Client: What is the target, and where does the binder sit on it?

Consultant: It is a bacterial DUF6933 domain-containing protein. The site is mostly helical, with aromatic and charged side chains and loops alongside.

Client: Here is the target sequence: MLHLHCTKKLLARIKAEIVAPGPSDTALGSWYATVIFWKPQIVLLVSERTLLPVLMPLAPAATLARRFPAQLALVLKEHGVPAEFITQEIWRMDTVQFSKTANRSVVGILNEFVRQAEFWLAAYAYEKGDDDDLLAISAKLAETPCSPLYKGPVSPDRALHELVKAGAQA

And here is the starting design, an 80-residue minibinder: MSEELKKELRKYIKEIIDEMQKYMKKRKEYSVPDLFHFIITGGSKFGGSESGKRLKELMNGFNRKELKEFVKLIKEVLEE

Folding the sequences together gives this model.
Amino acid sequence: MLHLHCTKKLLARIKAEIVAPGPSDTALGSWYATVIFWKPQIVLLVSERTLLPVLMPLAPAATLARRFPAQLALVLKEHGVPAEFITQEIWRMDTVQFSKTANRSVVGILNEFVRQAEFWLAAYAYEKGDDDDLLAISAKLAETPCSPLYKGPVSPDRALHELVKAGAQA
Amino acid sequence: MSEELKKELRKYIKEIIDEMQKYMKKRKEYSVPDLFHFIITGGSKFGGSESGKRLKELMNGFNRKELKEFVKLIKEVLEE
């Protein structure tokens, strides 16, 4: 089961039943999601456990949750994550729940990443649907030092690798 | 953005490049991503930077057009 904690901006664009905030049973935990008001509009998703960012097109909004597992798989592959981990993660995303946000620390990172993504979207002159640009920007965001991670991995890409490594050794 | 602001931005960009080079103790060719990571963190990996923090504050106020102009300025300085 996938749990998406969505900002008001994103909830206004999706037509889904809203439930109380809750966990996901995926290794990367629940995800926090918001809209970037670029042209075209983009969704930013951030893992609660690793702060790993994922960018994807918003449109069509009705298919966002169905499209996310495939986009996450591409992002994880670019990070060099083993195919077995990716397959298990995607397999657990067979059902979806939507809620409001709950964790203010993650929302703070989400907002910082929205701003940083706008910097890179400008640099690439992003106009429509170059999936490679969004993958590249997702990878750049994942290298960003995040204050909640300073005592450990420092950045989301390193937090992802620590989580994957710990799972492989357990 | 005004020519006065562009001149100020170029000054700060050159200052953070100098700070990065001094910290590494070796001349290095820096990329746009390197400068962005410096600015976003306020130079924390390089012992902290007043110029980096000032650039971050200015950048946070930029609209989409101004962001495009700022990226162009960075590219111009790196190619000098």

Consultant: The structures are modeled, so every effect on binding is a prediction, not a measurement. The site runs along the target's helical stretch from E112 to A123 and takes in W38, K39 and residues from K140 to Y150. The binder meets it mainly with helices 2, 3 and 4.

Client: What does V32L+K68I do to the starting design?

Consultant: This variant is superior by the score and becomes the running best. In helix 4, K68 only grazes the target's A122, whereas I68 packs against the target's W38. Position 32, in helix 2, makes no steady target contact either way. A hydrophobic neighbor plausibly suits the tryptophan, but the two mutations share the credit.

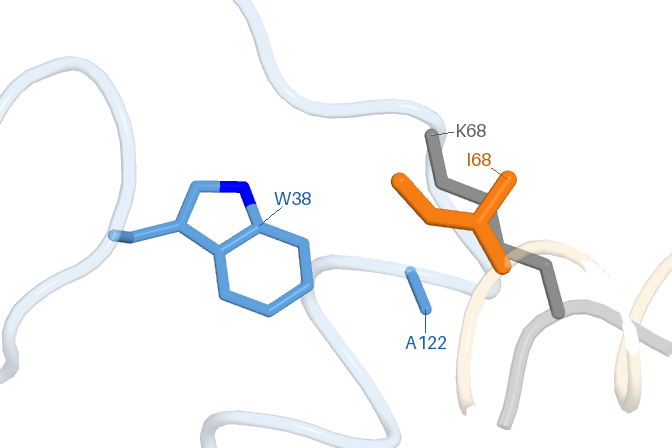
K68I near the target's W38 and A122, with the old side chain gray, the new one orange and target residues blue. Only one of the repeated predictions is pictured each time, with dashes for its possible hydrogen bonds; the discussion ignores those that don't recur across predictions.

Client: What about R64K, also in helix 4?

Consultant: By the score, it is inferior to the running best. R64 lies against the target's W38 and K39, while lysine keeps only W38. Relieving the like-charge approach to K39 evidently does not compensate. Arginine's flat guanidinium group may suit the aromatic ring better.

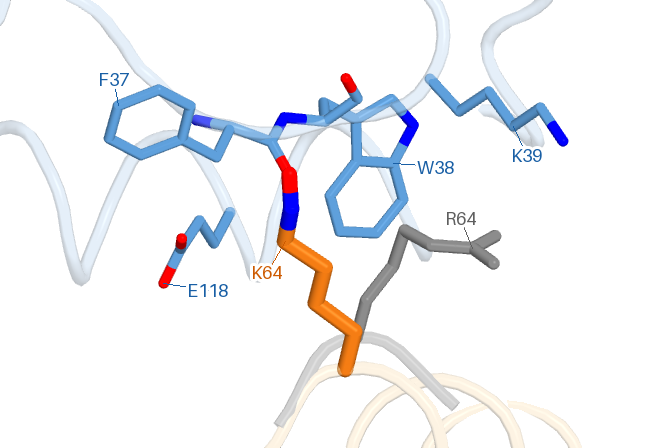
R64K with the target's F37, W38, K39 and E118.

Client: And R64V?

Consultant: That is far inferior by the score, and no reliable pose emerges. Valine is short and branched, so it probably cannot reach across the target's W38 and K39 as arginine does. R64 stays.

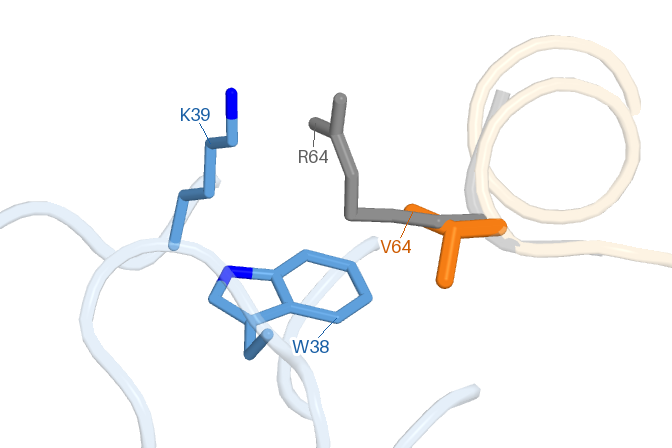
R64V beside the target's W38 and K39.

Client: How does F36A fare in helix 2?

Consultant: The score is about level, so the running best stands. F36 touches the target's F119, W120 and A123, and alanine retains the first two. Elsewhere, the binder's K45 gains contact with the target's P145, and the binder's H37 leaves W120. The ring appears dispensable here.

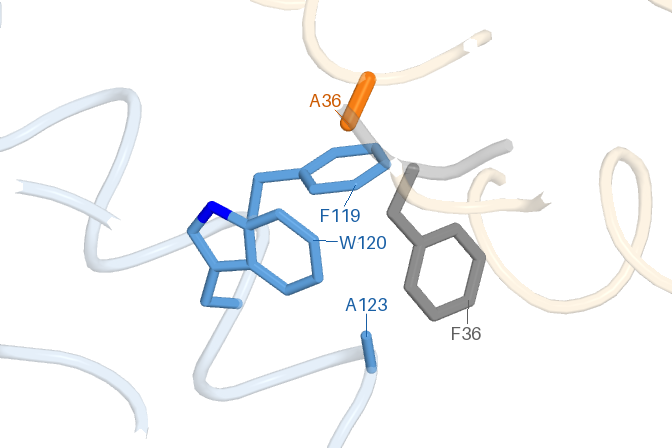
F36A with the target's F119, W120 and A123.

Client: What happens with F46P?

Consultant: It comes out inferior by the score. Neither residue at this loop position steadily touches the target, though the binder's K72 gains contact with the target's Y126. The contacts do not explain the decline; proline may constrain the loop unfavorably.

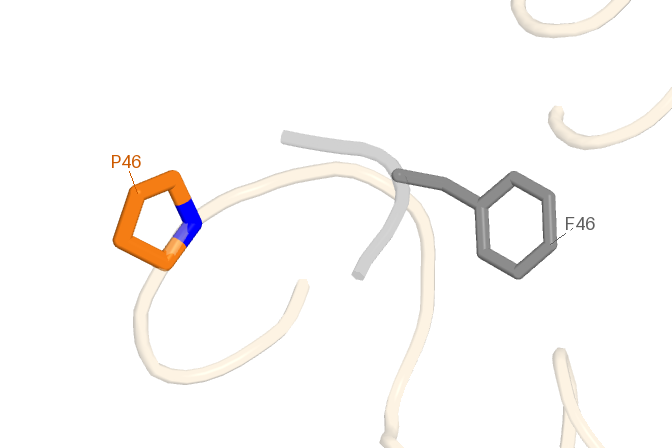
F46P, with the old binder overlaid on the new pose and no target residue near enough to draw.

Client: And S44R, in the same loop?

Consultant: S44R is superior by the score and joins the running best. Serine has no lasting target contact. Arginine forms a salt bridge with the target's E112, packs against P145 and hydrogen-bonds to that proline's backbone. The binder's H37 also gains a hydrogen bond to the target's T144, and I68 meets the target's A125 and Y126. The longer side chain seems to bring the loop within reach of the target.

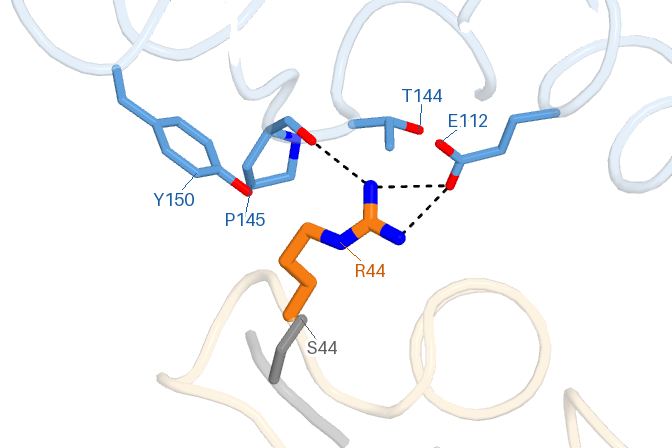
S44R with the target's E112, T144, P145 and Y150.

Client: What does D34M+L67Y give?

Consultant: A variant far inferior by the score, with no dependable pose. In the running best, D34 in helix 2 pairs with the target's K140, and L67 in helix 4 rests against the target's E118. Methionine cannot form that salt bridge and tyrosine may crowd the interface, but their effects cannot be separated.

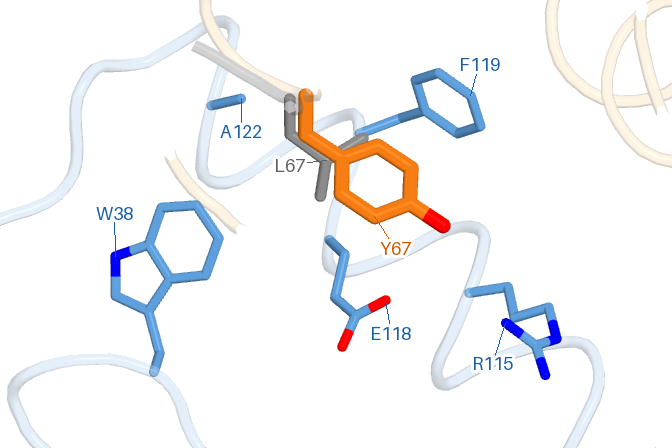
L67Y with the target's W38, R115, E118, F119 and A122.

Client: How about L32G?

Consultant: By the score it is inferior. Neither residue holds a target contact, yet the binder loses P33's contact with the target's W120, H37's hydrogen bond to T144 and R44's packing on P145. The binder's N60 does gain a backbone hydrogen bond to the target's R115. Flexible glycine may loosen helix 2.

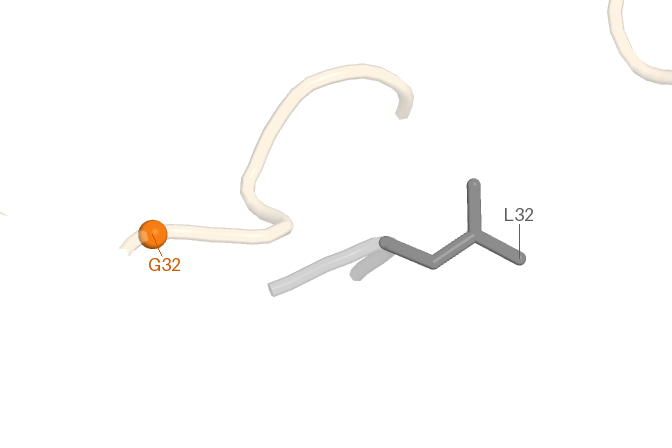
L32G, with the old binder overlaid on the new pose and no target residue within drawing range.

Client: What about F70W in helix 4?

Consultant: The variant is far inferior by the score. Both rings pack against the target's F119, so the contacts alone do not account for it. The larger indole may fit poorly between the binder's core and the target.

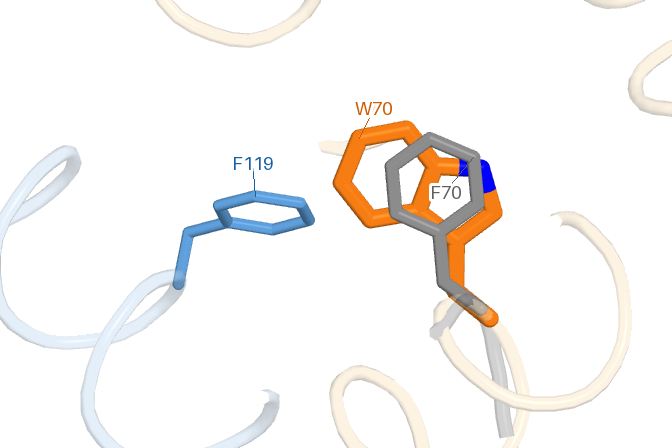
F70W next to the target's F119.

Client: And R44I?

Consultant: The score is essentially unchanged, and R44 stays. Isoleucine keeps the packing against the target's P145 but gives up the backbone hydrogen bond and the E112 salt bridge. The binder's D34 also approaches the target's like-charged E143. This suggests that reaching the P145 region matters more than carrying a charge.

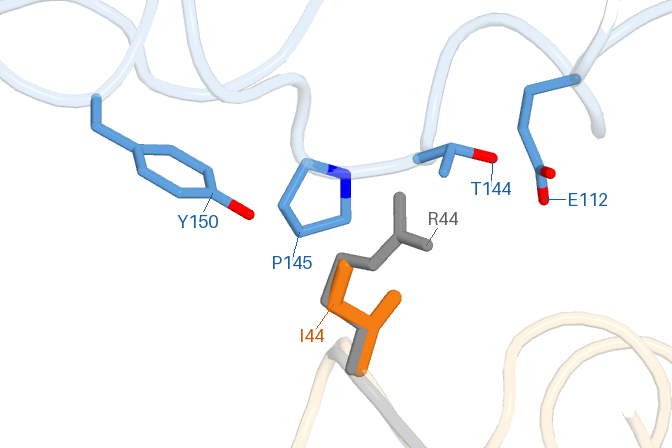
R44I with the target's E112, T144, P145 and Y150.

Client: What does I40V do in helix 2?

Consultant: It is far superior by the score and enters the running best. Valine touches the same target residues as isoleucine: Q116, F119 and W120. The binder's L67 gains contact with F119, while P33 leaves W120, and D34 and H37 lose their salt bridge and hydrogen bond to the target's K140. These changes do not readily explain so large a gain. One fewer carbon may let the helix settle more comfortably.

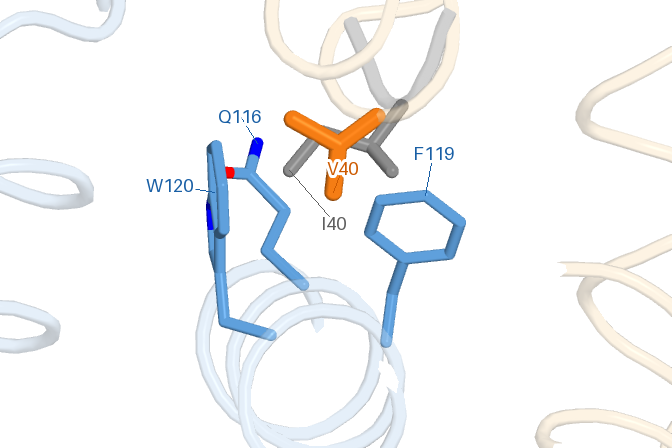
I40V against the target's Q116, F119 and W120.

Client: How does F36H+L55Q compare?

Consultant: By the score it is far inferior, and the model finds no trustworthy pose. F36 covers the target's F119, W120 and A123, while L55 in helix 3 has no steady target contact. Since alanine is tolerated at 36, losing the phenyl ring is an unlikely explanation by itself. Polarity at that patch or in the binder's core could be responsible.

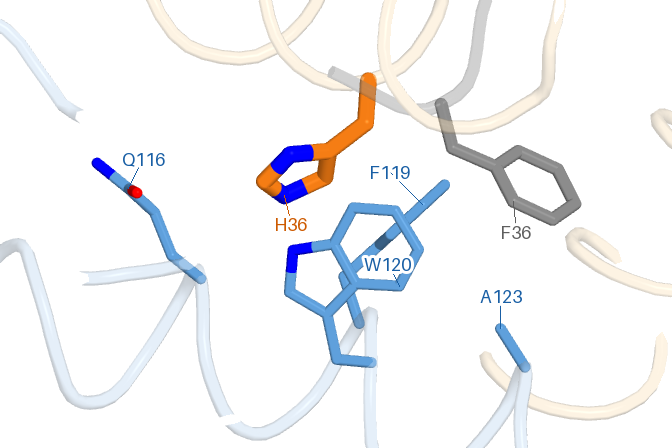
F36H with the target's Q116, F119, W120 and A123.

Client: And P33D, in helix 2?

Consultant: It roughly ties on the score and is not kept. Proline just brushes the target's W120. Aspartate packs against W120 and K140 and forms a salt bridge with K140, but sits near the negative E143. The binder's L32 gains the target's F119 and W120, F36 trades A123 for Q116, and H37 loses W120 and K140. Gains and losses seem to cancel.

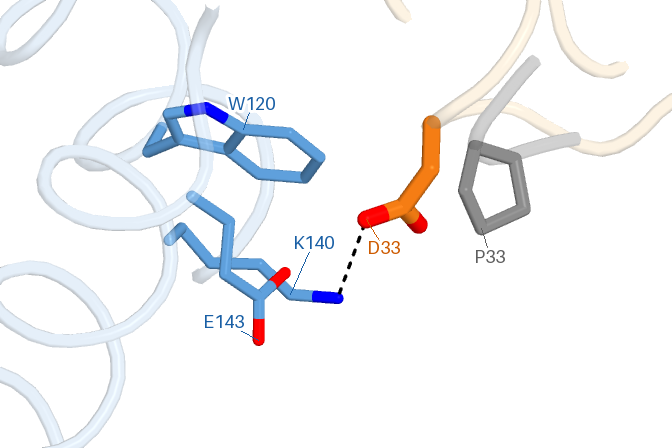
P33D with the target's W120, K140 and E143, the old binder overlaid on the new pose.

Client: What happens with H37N in that helix?

Consultant: The result is inferior by the score. Histidine spans the target's W120, K140 and E143, whereas asparagine reaches only W120. The ring probably bridges the aromatic and charged parts of the site better than a small amide.

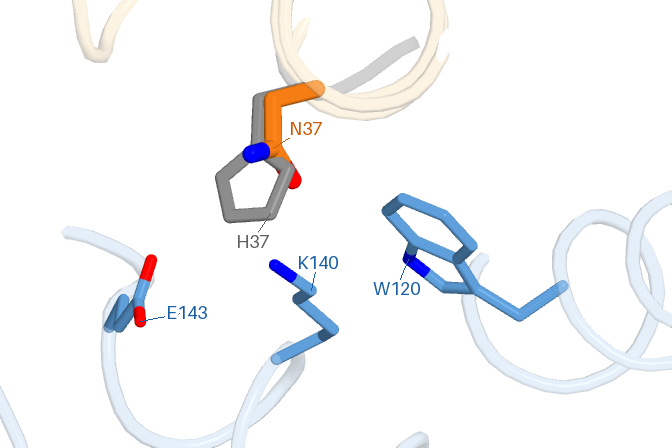
H37N with the target's W120, K140 and E143.

Client: What about T41L+R64K?

Consultant: That pair is far inferior by the score, and the pose moves. T41 in helix 2 skims the target's Q116 and T144, while leucine skims P145. Position 64 keeps the target's W38. The binder's F36 loses the target's A123 and H37 loses K140 and E143, though P33 regains W120. R64K is unfavorable alone in an earlier background, so leucine cannot take all the blame.

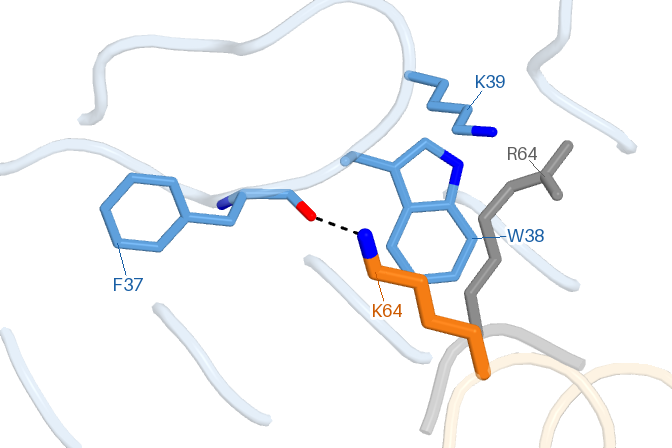
R64K beside the target's F37, W38 and K39.

Client: And N60H, in helix 3?

Consultant: By the score, N60H is inferior. A backbone hydrogen bond to the target's R115 gives way to simple packing. The binder's I68 and V71 gain contacts around the target's A122, A125 and Y126, but these apparently do not make up for it. Histidine may disturb the local backbone geometry.

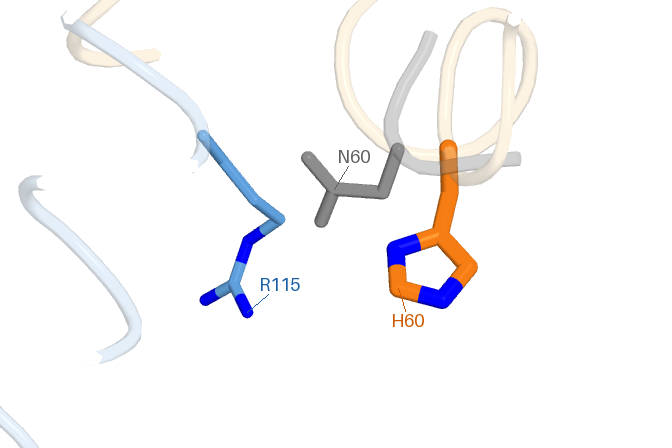
N60H beside the target's R115.

Client: How does R44K+I68N fare?

Consultant: It is about even by the score, so the running best holds. Lysine loses arginine's bonds to the target's E112 and P145, and only lightly touches P145 and Y150. Both residues at 68 merely graze the target's A122, and the binder's R64 nears the target's like-charged K39. Neither the salt bridge nor I68 looks essential here, though the mutations could offset each other.

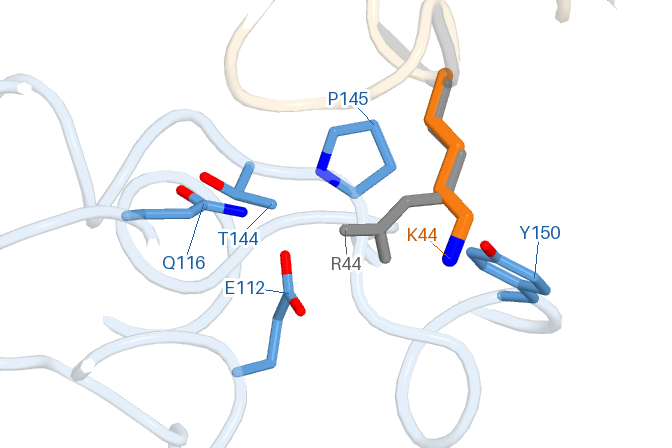
R44K with the target's E112, Q116, T144, P145 and Y150.

Client: Which design is best overall?

Consultant: The one carrying V32L+I40V+S44R+K68I. It is far superior to the start by the score, and its interface is predicted with confidence.

Its sequence is: MSEELKKELRKYIKEIIDEMQKYMKKRKEYSLPDLFHFIVTGGRKFGGSESGKRLKELMNGFNRKELIEFVKLIKEVLEE

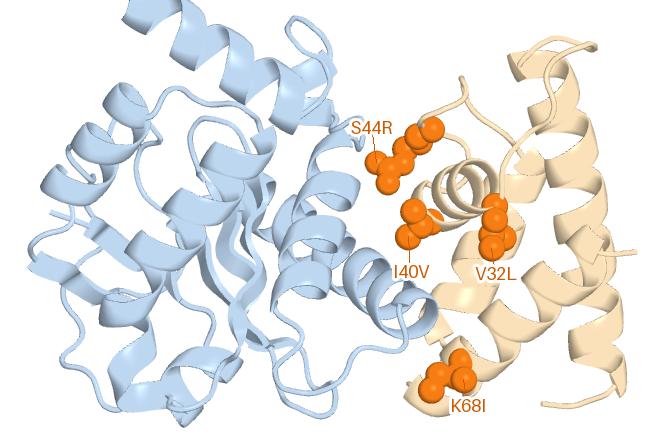
The final complex, with the target pale blue, the binder pale orange and side chains that differ from the start as orange spheres.

Client: So what does this target want from a binder?

Consultant: The predictions favor a closely fitted hydrophobic face around the target's F119, supplied by the binder's F36, I39, V40, M59, L67, F70, V71 and I74. Size matters: valine beats isoleucine at 40 and phenylalanine beats tryptophan at 70, while 36 tolerates alanine.

Around that face, they favor histidine at 37 to span the target's W120, K140 and E143, and arginine at 64 against the target's W38. The binder's M59, N60 and F62 make backbone hydrogen bonds to the target's R115, with asparagine preferred over histidine at 60. Position 44 does well with a side chain that reaches the target's P145, charged or not. The binder's R44 and K56 pair with the target's E112, and K45 with E143, but an added salt bridge does not guarantee better predicted binding.

The predictions disfavor shortening the binder's R64 or H37, enlarging F70, and placing glycine at 32 or proline at 46, even though those two positions make no steady contact with the target.